The binder covers a mixed surface on a DUF1917 domain-containing protein from the Rhizobium/Agrobacterium group: strand and loop near the target's N-terminus, with neighbouring strands and charged helices.

Target sequence: MRLWHPTLSKTDFRSGVRDSDEASTGKWIVTIKLPDIGKVWEEIEDAAVEGRLAAVKKSTLLMRQKIGHDLVCIYCARSDQETVADCLAVLRDLGVEGDLFYKSDRATDENRDDHLYRSSDFEVVMKLGC

The starting design is an 81-residue minibinder: SNRDREEGSTRLFRPQNPEDLQRVLSEISERIRALPRQTRETEIAQNTIQFLINRLKSPSGRLTPEEREAFLDLIEEYLLP

Predicted structure:
């Protein structure tokens, strides 16, 4: 049984960098709580199919059982600030809220816990007036 | 759930044309080639990729359920780690 359910863009998904530096492919990591998972995932998946997002994956039941919650990963073909910030803006437009963390594929491959970016790195003012 | 994508209902294969799937497989092959180390596992993966490409070039252009699972395994391991 697979740990992830992937959806790729209908446009060509091409990695912008082929070497193993931190500028290569990476992802925003989103924790999604029930009951929102179905609607939020459908919107993210539709955005990927439409080419607004390069590639996405959602935790399966098996992965949820392993980690105790659902995750969605939203990939960028390149990890430069402009590309990553543009991806974050799409997520915000889709209604994804909260503190988000971006991890490079290199960090994942090396089993590192460090994040290349946090959503606040791109958002000058955090309005938490609730 | 009525939209269980785990049971082979992934949008990758509905309605993917064979040329789109071949481009994804080529991207996976390039990512494997760029890894700092090549191992027995990466050699097996490259052989699987070539097999799947050849299947997609066949007159039917259709993958079996087992071949789709192999494709998804490659994505999970090498394209979207």
């Amino acid at each position: 049984m697979r740990l992830w359910h992937p959806t790729l863009s209908k446009t060509d998904f091409r990695s912008g960098v082929r070497d193993s530096d931190e500028a290569s492919t990476g992802k925003w990591i989103v924790t999604i709580k029930l009951p929102d998972i179905g609607k939020v995932w459908e919107e993210i998946e539709d955005a990927a199919v439409e080419g607004r997002l390069a590639a996405v994956k959602k935790s399966t039941l098996l992965m949820r059982q392993k980690i105790g919650h659902d995750l969605v990963c939203i990939y960028c073909a390149r990890s430069d600030q402009e590309t990553v910030a543009d991806c974050l803006a799409v997520l915000r437009d889709l209604g994804v809220e909260g503190d988000l963390f971006y991890k490079s594929d290199r960090a994942t491959d090396e089993n590192r816990d460090d994040h290349l970016y946090r959503s606040s790195d791109f958002e000058v003012v955090m309005k938490l007036g609730c | 759930s009525n939209r269980d994508r785990e049971e082979g209902s992934t949008r990758l294969f509905r309605p993917q044309n064979p040329e789109d799937l071949q481009r994804v497989l080529s991207e996976i092959s390039e990512r494997i080639r760029a890894l700092p180390r090549q191992t027995r596992e990466t050699e097996i993966a490259q052989n699987t990729i070539q097999f799947l490409i050849n299947r997609l070039k066949s007159p039917s252009g259709r993958l079996t359920p087992e071949e789709r699972e192999a494709f998804l395994d490659l994505i999970e391991e090498y394209l979207l780690p």

All structures and effects on binding come from a model's predictions, and none is measured. Each step alters the parent, meaning the best design so far, and every change is in the binder.

## Step 1

Problem: What follows from R3D+P15S+P81R, in the first loop, helix 1 and the C-terminal tail?

Solution: Computed binding goes up, and this becomes the parent. R81 forms a salt bridge with target D109, and S15 reaches target K10 and V49, while position 3 loses its bridge to target E42. The binder shifts, and its Q16 gains hydrogen bonds to the target backbone. No single change can take the credit.

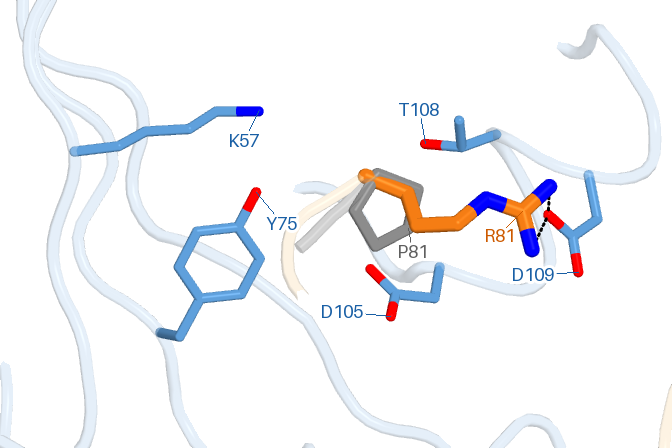
P81R near target K57, Y75, D105 and D109, with the old side chain gray, the new one orange and target residues blue. Here and below, any dashes link polar atoms that lie close in one sampled model; the text counts only contacts that most of the models share.

## Step 2

Problem: How does L12V+D20A+E76A, in helices 1, 2 and 4, fare?

Solution: It is predicted to be strongly deleterious. Alanine cannot reproduce the side-chain hydrogen bonds from E76 to the backbone of target L3 and W4. V12 loses target L8, and the binder moves. The missing hydrogen bonds are a plausible cause, though not an isolated one.

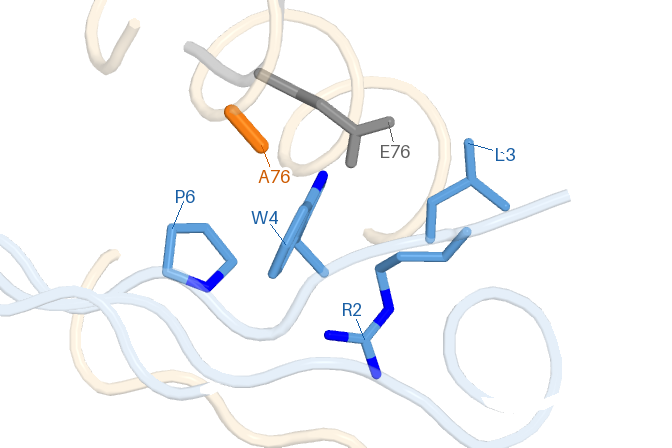
E76A near target R2, L3, W4 and P6.

## Step 3

Problem: What does R11I do in helix 1?

Solution: Computed binding goes down. R11 forms salt bridges with target E45 and D46 and lies against V49, whereas isoleucine only touches E45. In this parent, a positive charge appears useful beside the acidic helix.

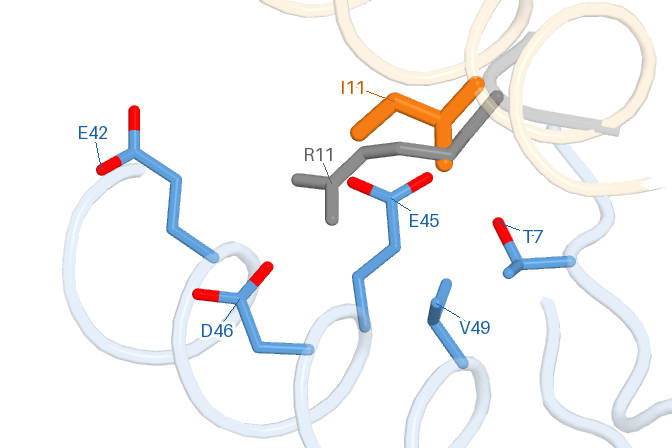
R11I near target E45, D46 and V49.

## Step 4

Problem: What is the effect of L12V+E27L+L72V, in helices 1, 2 and 4?

Solution: By the model, this design is far less likely to bind. L27 rests against target R14 and R18 but lacks the glutamate's hydrogen bonds to target S15. Both valines keep the leucines' partners. Lost polar bonding or looser packing could be responsible.

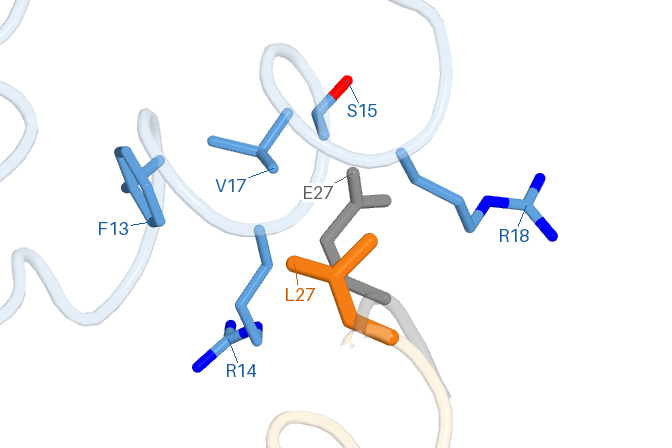
E27L near target R14, S15 and R18.

## Step 5

Problem: E76K reverses a charge in helix 4. What happens?

Solution: Computed binding falls sharply, and the model cannot place the binder reliably. The E76 carboxylate can accept hydrogen bonds from the backbone of target L3 and W4. Lysine cannot, and it may also repel target R2.

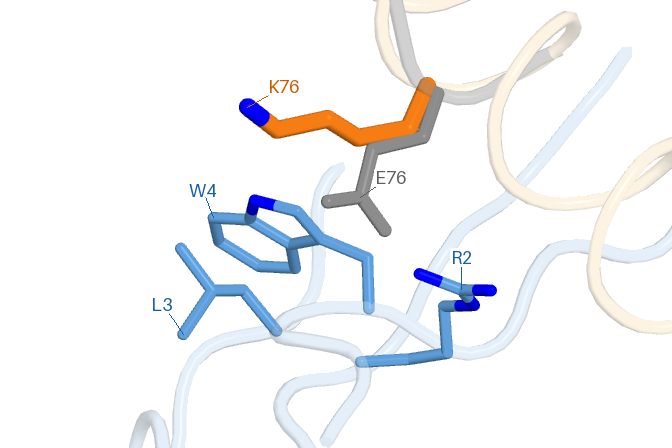
E76K near target R2, L3 and W4.

## Step 6

Problem: How does R81K, at the end of the tail, compare with the parent?

Solution: It is predicted to be deleterious. Lysine keeps the salt bridge with target D109, and its backbone adds a hydrogen bond to target K57. These contacts do not explain the preference for arginine.

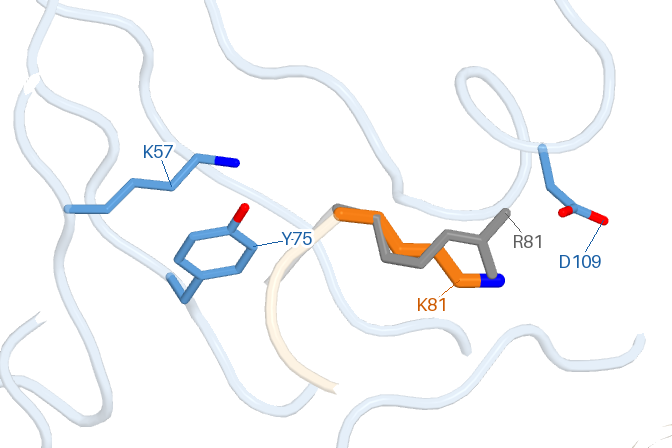
R81K near target K57, Y75 and D109.

## Step 7

Problem: What does L80D do in the tail?

Solution: The design is much less likely to bind, by the model, and its position becomes uncertain. L80 nestles among target L8, F13, A55, K57 and Y75. Burying a short, charged side chain in this largely nonpolar pocket is probably costly.

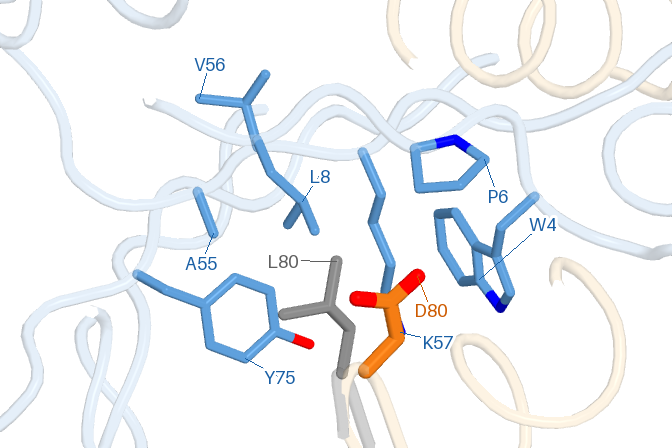
L80D laid onto the parent's pose, near target L8, A55, K57 and Y75.

## Step 8

Problem: What comes of L12Y+D73L+L80H, in helix 1, helix 4 and the tail?

Solution: Computed binding drops steeply, with no dependable placement. In the parent, L12 meets target L8, D73 only grazes target R2, and L80 occupies the pocket. Polar histidine may suit that pocket poorly, but the other changes could contribute.

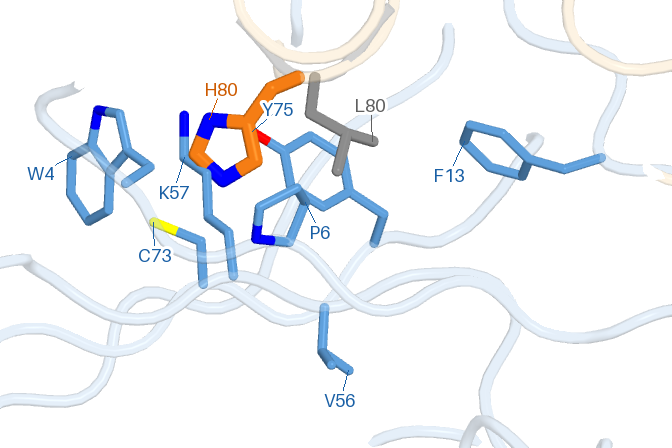
L80H laid onto the parent's pose, near target F13, K57 and Y75.

## Step 9

Problem: E76W puts an aromatic side chain in helix 4. How does it fare?

Solution: The predicted effect is strongly deleterious. Tryptophan still touches target L3 and W4 but makes no hydrogen bonds to their backbone. Together with the lysine and alanine variants, this suggests that position 76 needs a hydrogen-bond acceptor more than bulk.

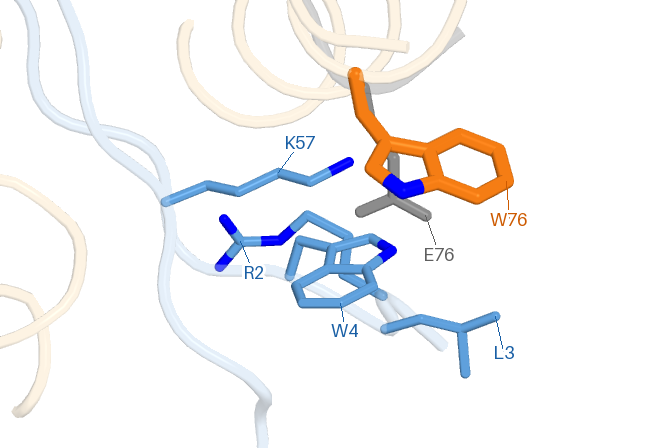
E76W near target R2, L3, W4 and K57.

## Step 10

Problem: What follows from Q16R+E77Q+R81K, in the loop after helix 1, helix 4 and the tail?

Solution: Computed binding declines. R16 keeps the glutamine's contacts, position 77 has no stable partner either way, and K81 still pairs with target D109. Binder S15 loses target V49. R81K is unfavourable alone, so it may account for the decline.

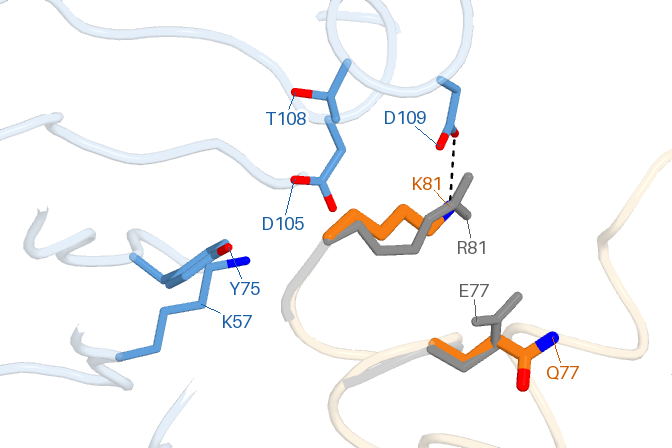
R81K+E77Q with target K57, Y75 and D109.

## Step 11

Problem: How does Q16L+E27N+L79V, in the loop after helix 1 and in helices 2 and 4, fare?

Solution: It is predicted to be beneficial and becomes the parent. Position 79 leaves target L8 for R14, and its backbone hydrogen-bonds to target S15. L16 and N27 give up their predecessors' hydrogen bonds, although L16 stays against target K10. The new backbone pairing may outweigh those losses, but the three effects cannot be separated.

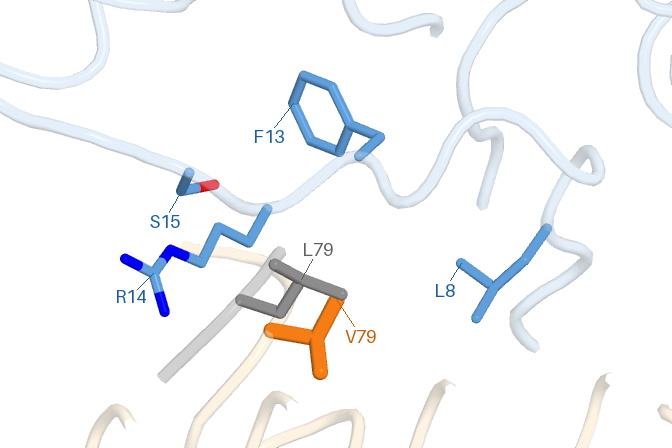
L79V near target L8, F13, R14 and S15.

## Step 12

Problem: What does V79F do at the end of helix 4?

Solution: Computed binding rises, making this the new parent. F79 lies against target L8, F13 and S15 and keeps a backbone hydrogen bond to S15. The ring probably fills this hydrophobic patch better than valine. Binder N27 also gains a bond to the backbone of target F13, and binder E30 a salt bridge with target R14.

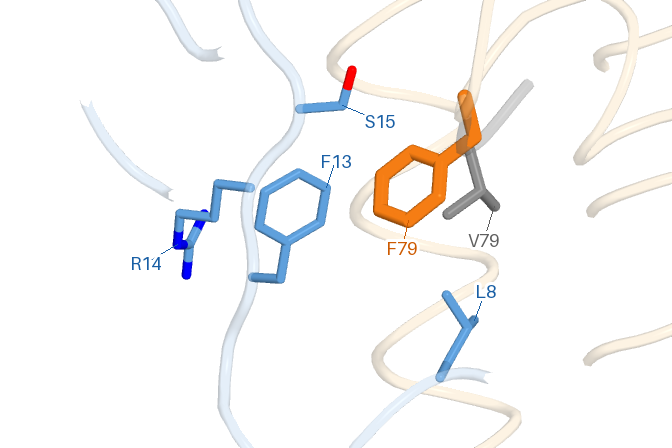
V79F near target L8, F13, R14 and S15.

## Step 13

Problem: What is the effect of N27Y in helix 2?

Solution: The model finds binding far less likely. N27 hydrogen-bonds to target D12 and the F13 backbone, while tyrosine merely leans on F13. Binder R23 also loses contacts with target K10 and D12. The ring seems to disrupt a polar network that fits a small amide.

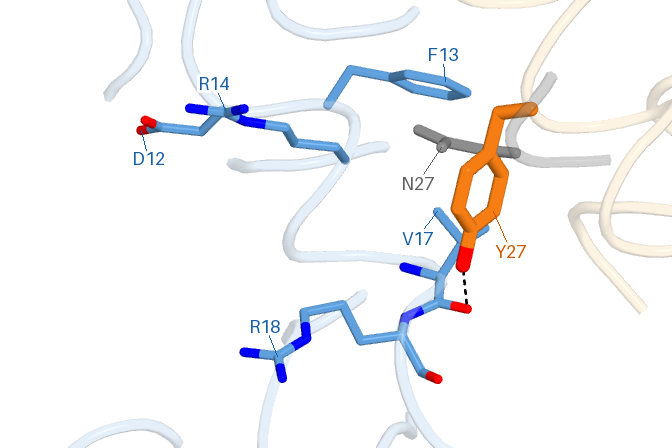
N27Y near target D12, F13 and R14.

## Step 14

Problem: What comes of V24K+E30Q+L72E, in helices 2 and 4?

Solution: Computed binding falls a long way. K24 adds hydrogen bonds to the backbone of target S9 and T11, and E72 pairs with target R2. However, Q30 trades a salt bridge with target R14 for a hydrogen bond, and binder R23 and N27 lose bonds to the target backbone. Placing charges against nonpolar target L8 and P6 may cost more than the new bonds return.

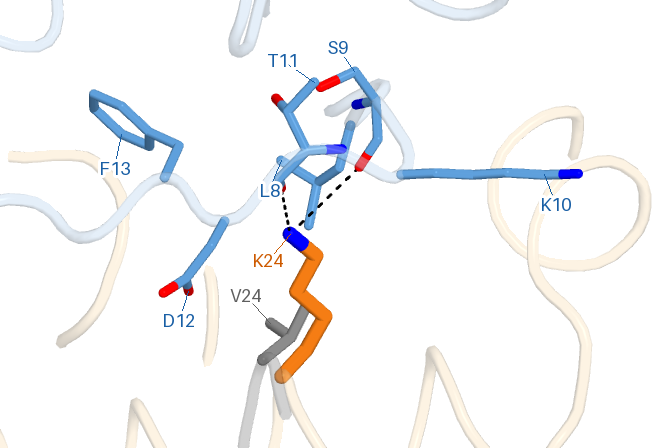
V24K near target L8, S9 and T11.

## Step 15

Problem: How does R11V, in helix 1, compare with the parent?

Solution: It is predicted to be about neutral, and the parent stays. Valine touches target E45 but loses V49 and the D46 salt bridge. Unlike the parent in step 3, this one has no bridge from R11 to target E45, so there may be less to lose.

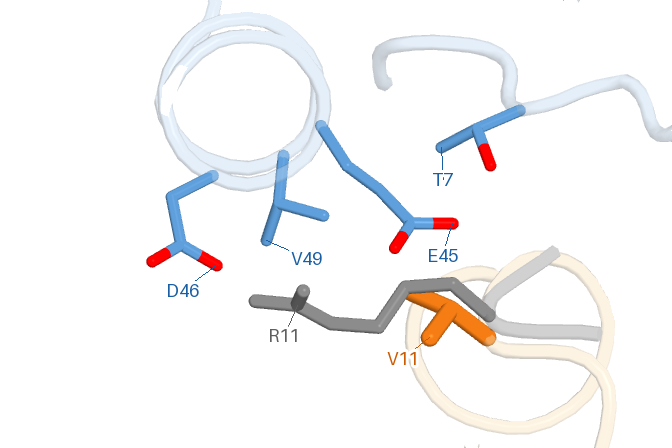
R11V near target E45, D46 and V49.

## Step 16

Problem: What does I75V+L80Y+R81E do in helix 4 and the tail?

Solution: It is predicted to be highly deleterious, leaving the binding geometry unresolved. In the parent, these positions meet target P6, the A55/Y75 pocket and D109, respectively. Glutamate may repel D109 and tyrosine may crowd the pocket, but neither is tested alone.

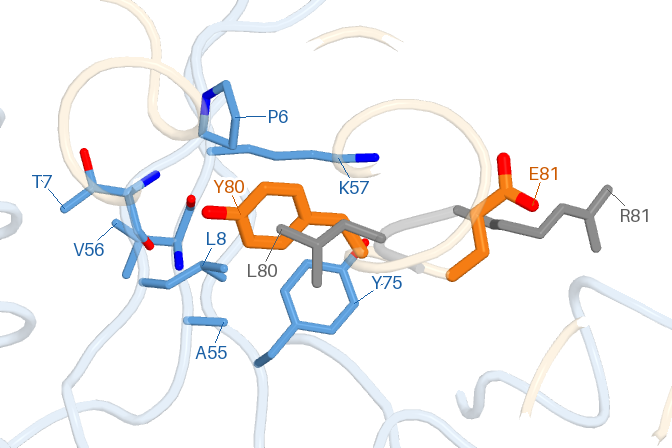
L80Y+R81E laid onto the parent's pose, near target A55, K57 and Y75.

## Step 17

Problem: How does N27W+E76F+L80F, in helix 2, helix 4 and the tail, fare?

Solution: Computed binding goes down sharply. F80 spreads across the pocket, reaching target P6, L8 and V56. Yet W27 loses the hydrogen bonds to target D12 and F13, and F76 those to target L3 and W4. Extra nonpolar contact apparently does not make up for them.

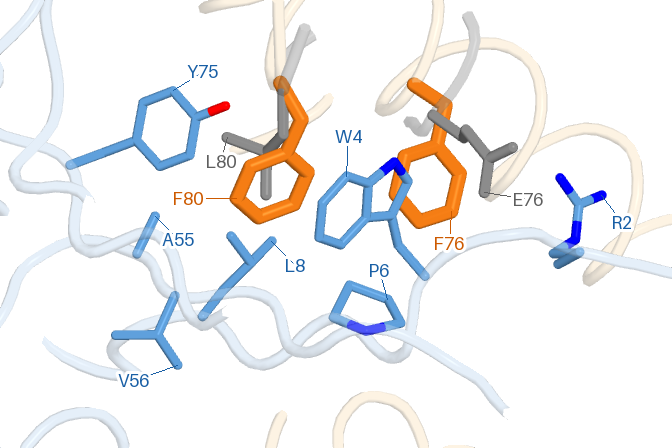
L80F+E76F near target W4, P6, L8, A55 and Y75.

## What the target wants

The best design comes from step 12. It carries R3D+P15S+Q16L+E27N+L79F+P81R and, by the model, is far more likely to bind than the start, with a confidently predicted interface.

Final sequence: SNDDREEGSTRLFRSLNPEDLQRVLSNISERIRALPRQTRETEIAQNTIQFLINRLKSPSGRLTPEEREAFLDLIEEYFLR

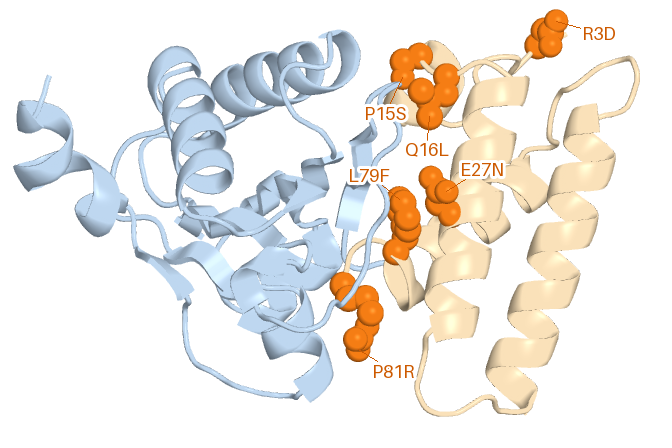
The whole final complex, with the target pale blue, the binder pale orange and side chains that differ from the start as orange spheres.

The predictions favor an interface carried by the binder's C-terminal end: glutamate at 76 to bond with the backbone of target L3 and W4, phenylalanine at 79 against target L8 and F13, leucine at 80 beside target A55 and Y75, and arginine at 81 opposite target D109. In helix 2, they favor a small polar residue at 27 along the target's loop, with binder R23 and E30 pairing with target D12 and R14. Arginine at 11 helps in an earlier parent but appears dispensable in the final design.

They disfavor a positive or aromatic side chain at 76, aspartate at 80, lysine at 81 and a bulky ring at 27. Less certainly, because the evidence comes from combined changes, they also argue against other replacements for L80 and against charges at the nonpolar positions 24 and 72.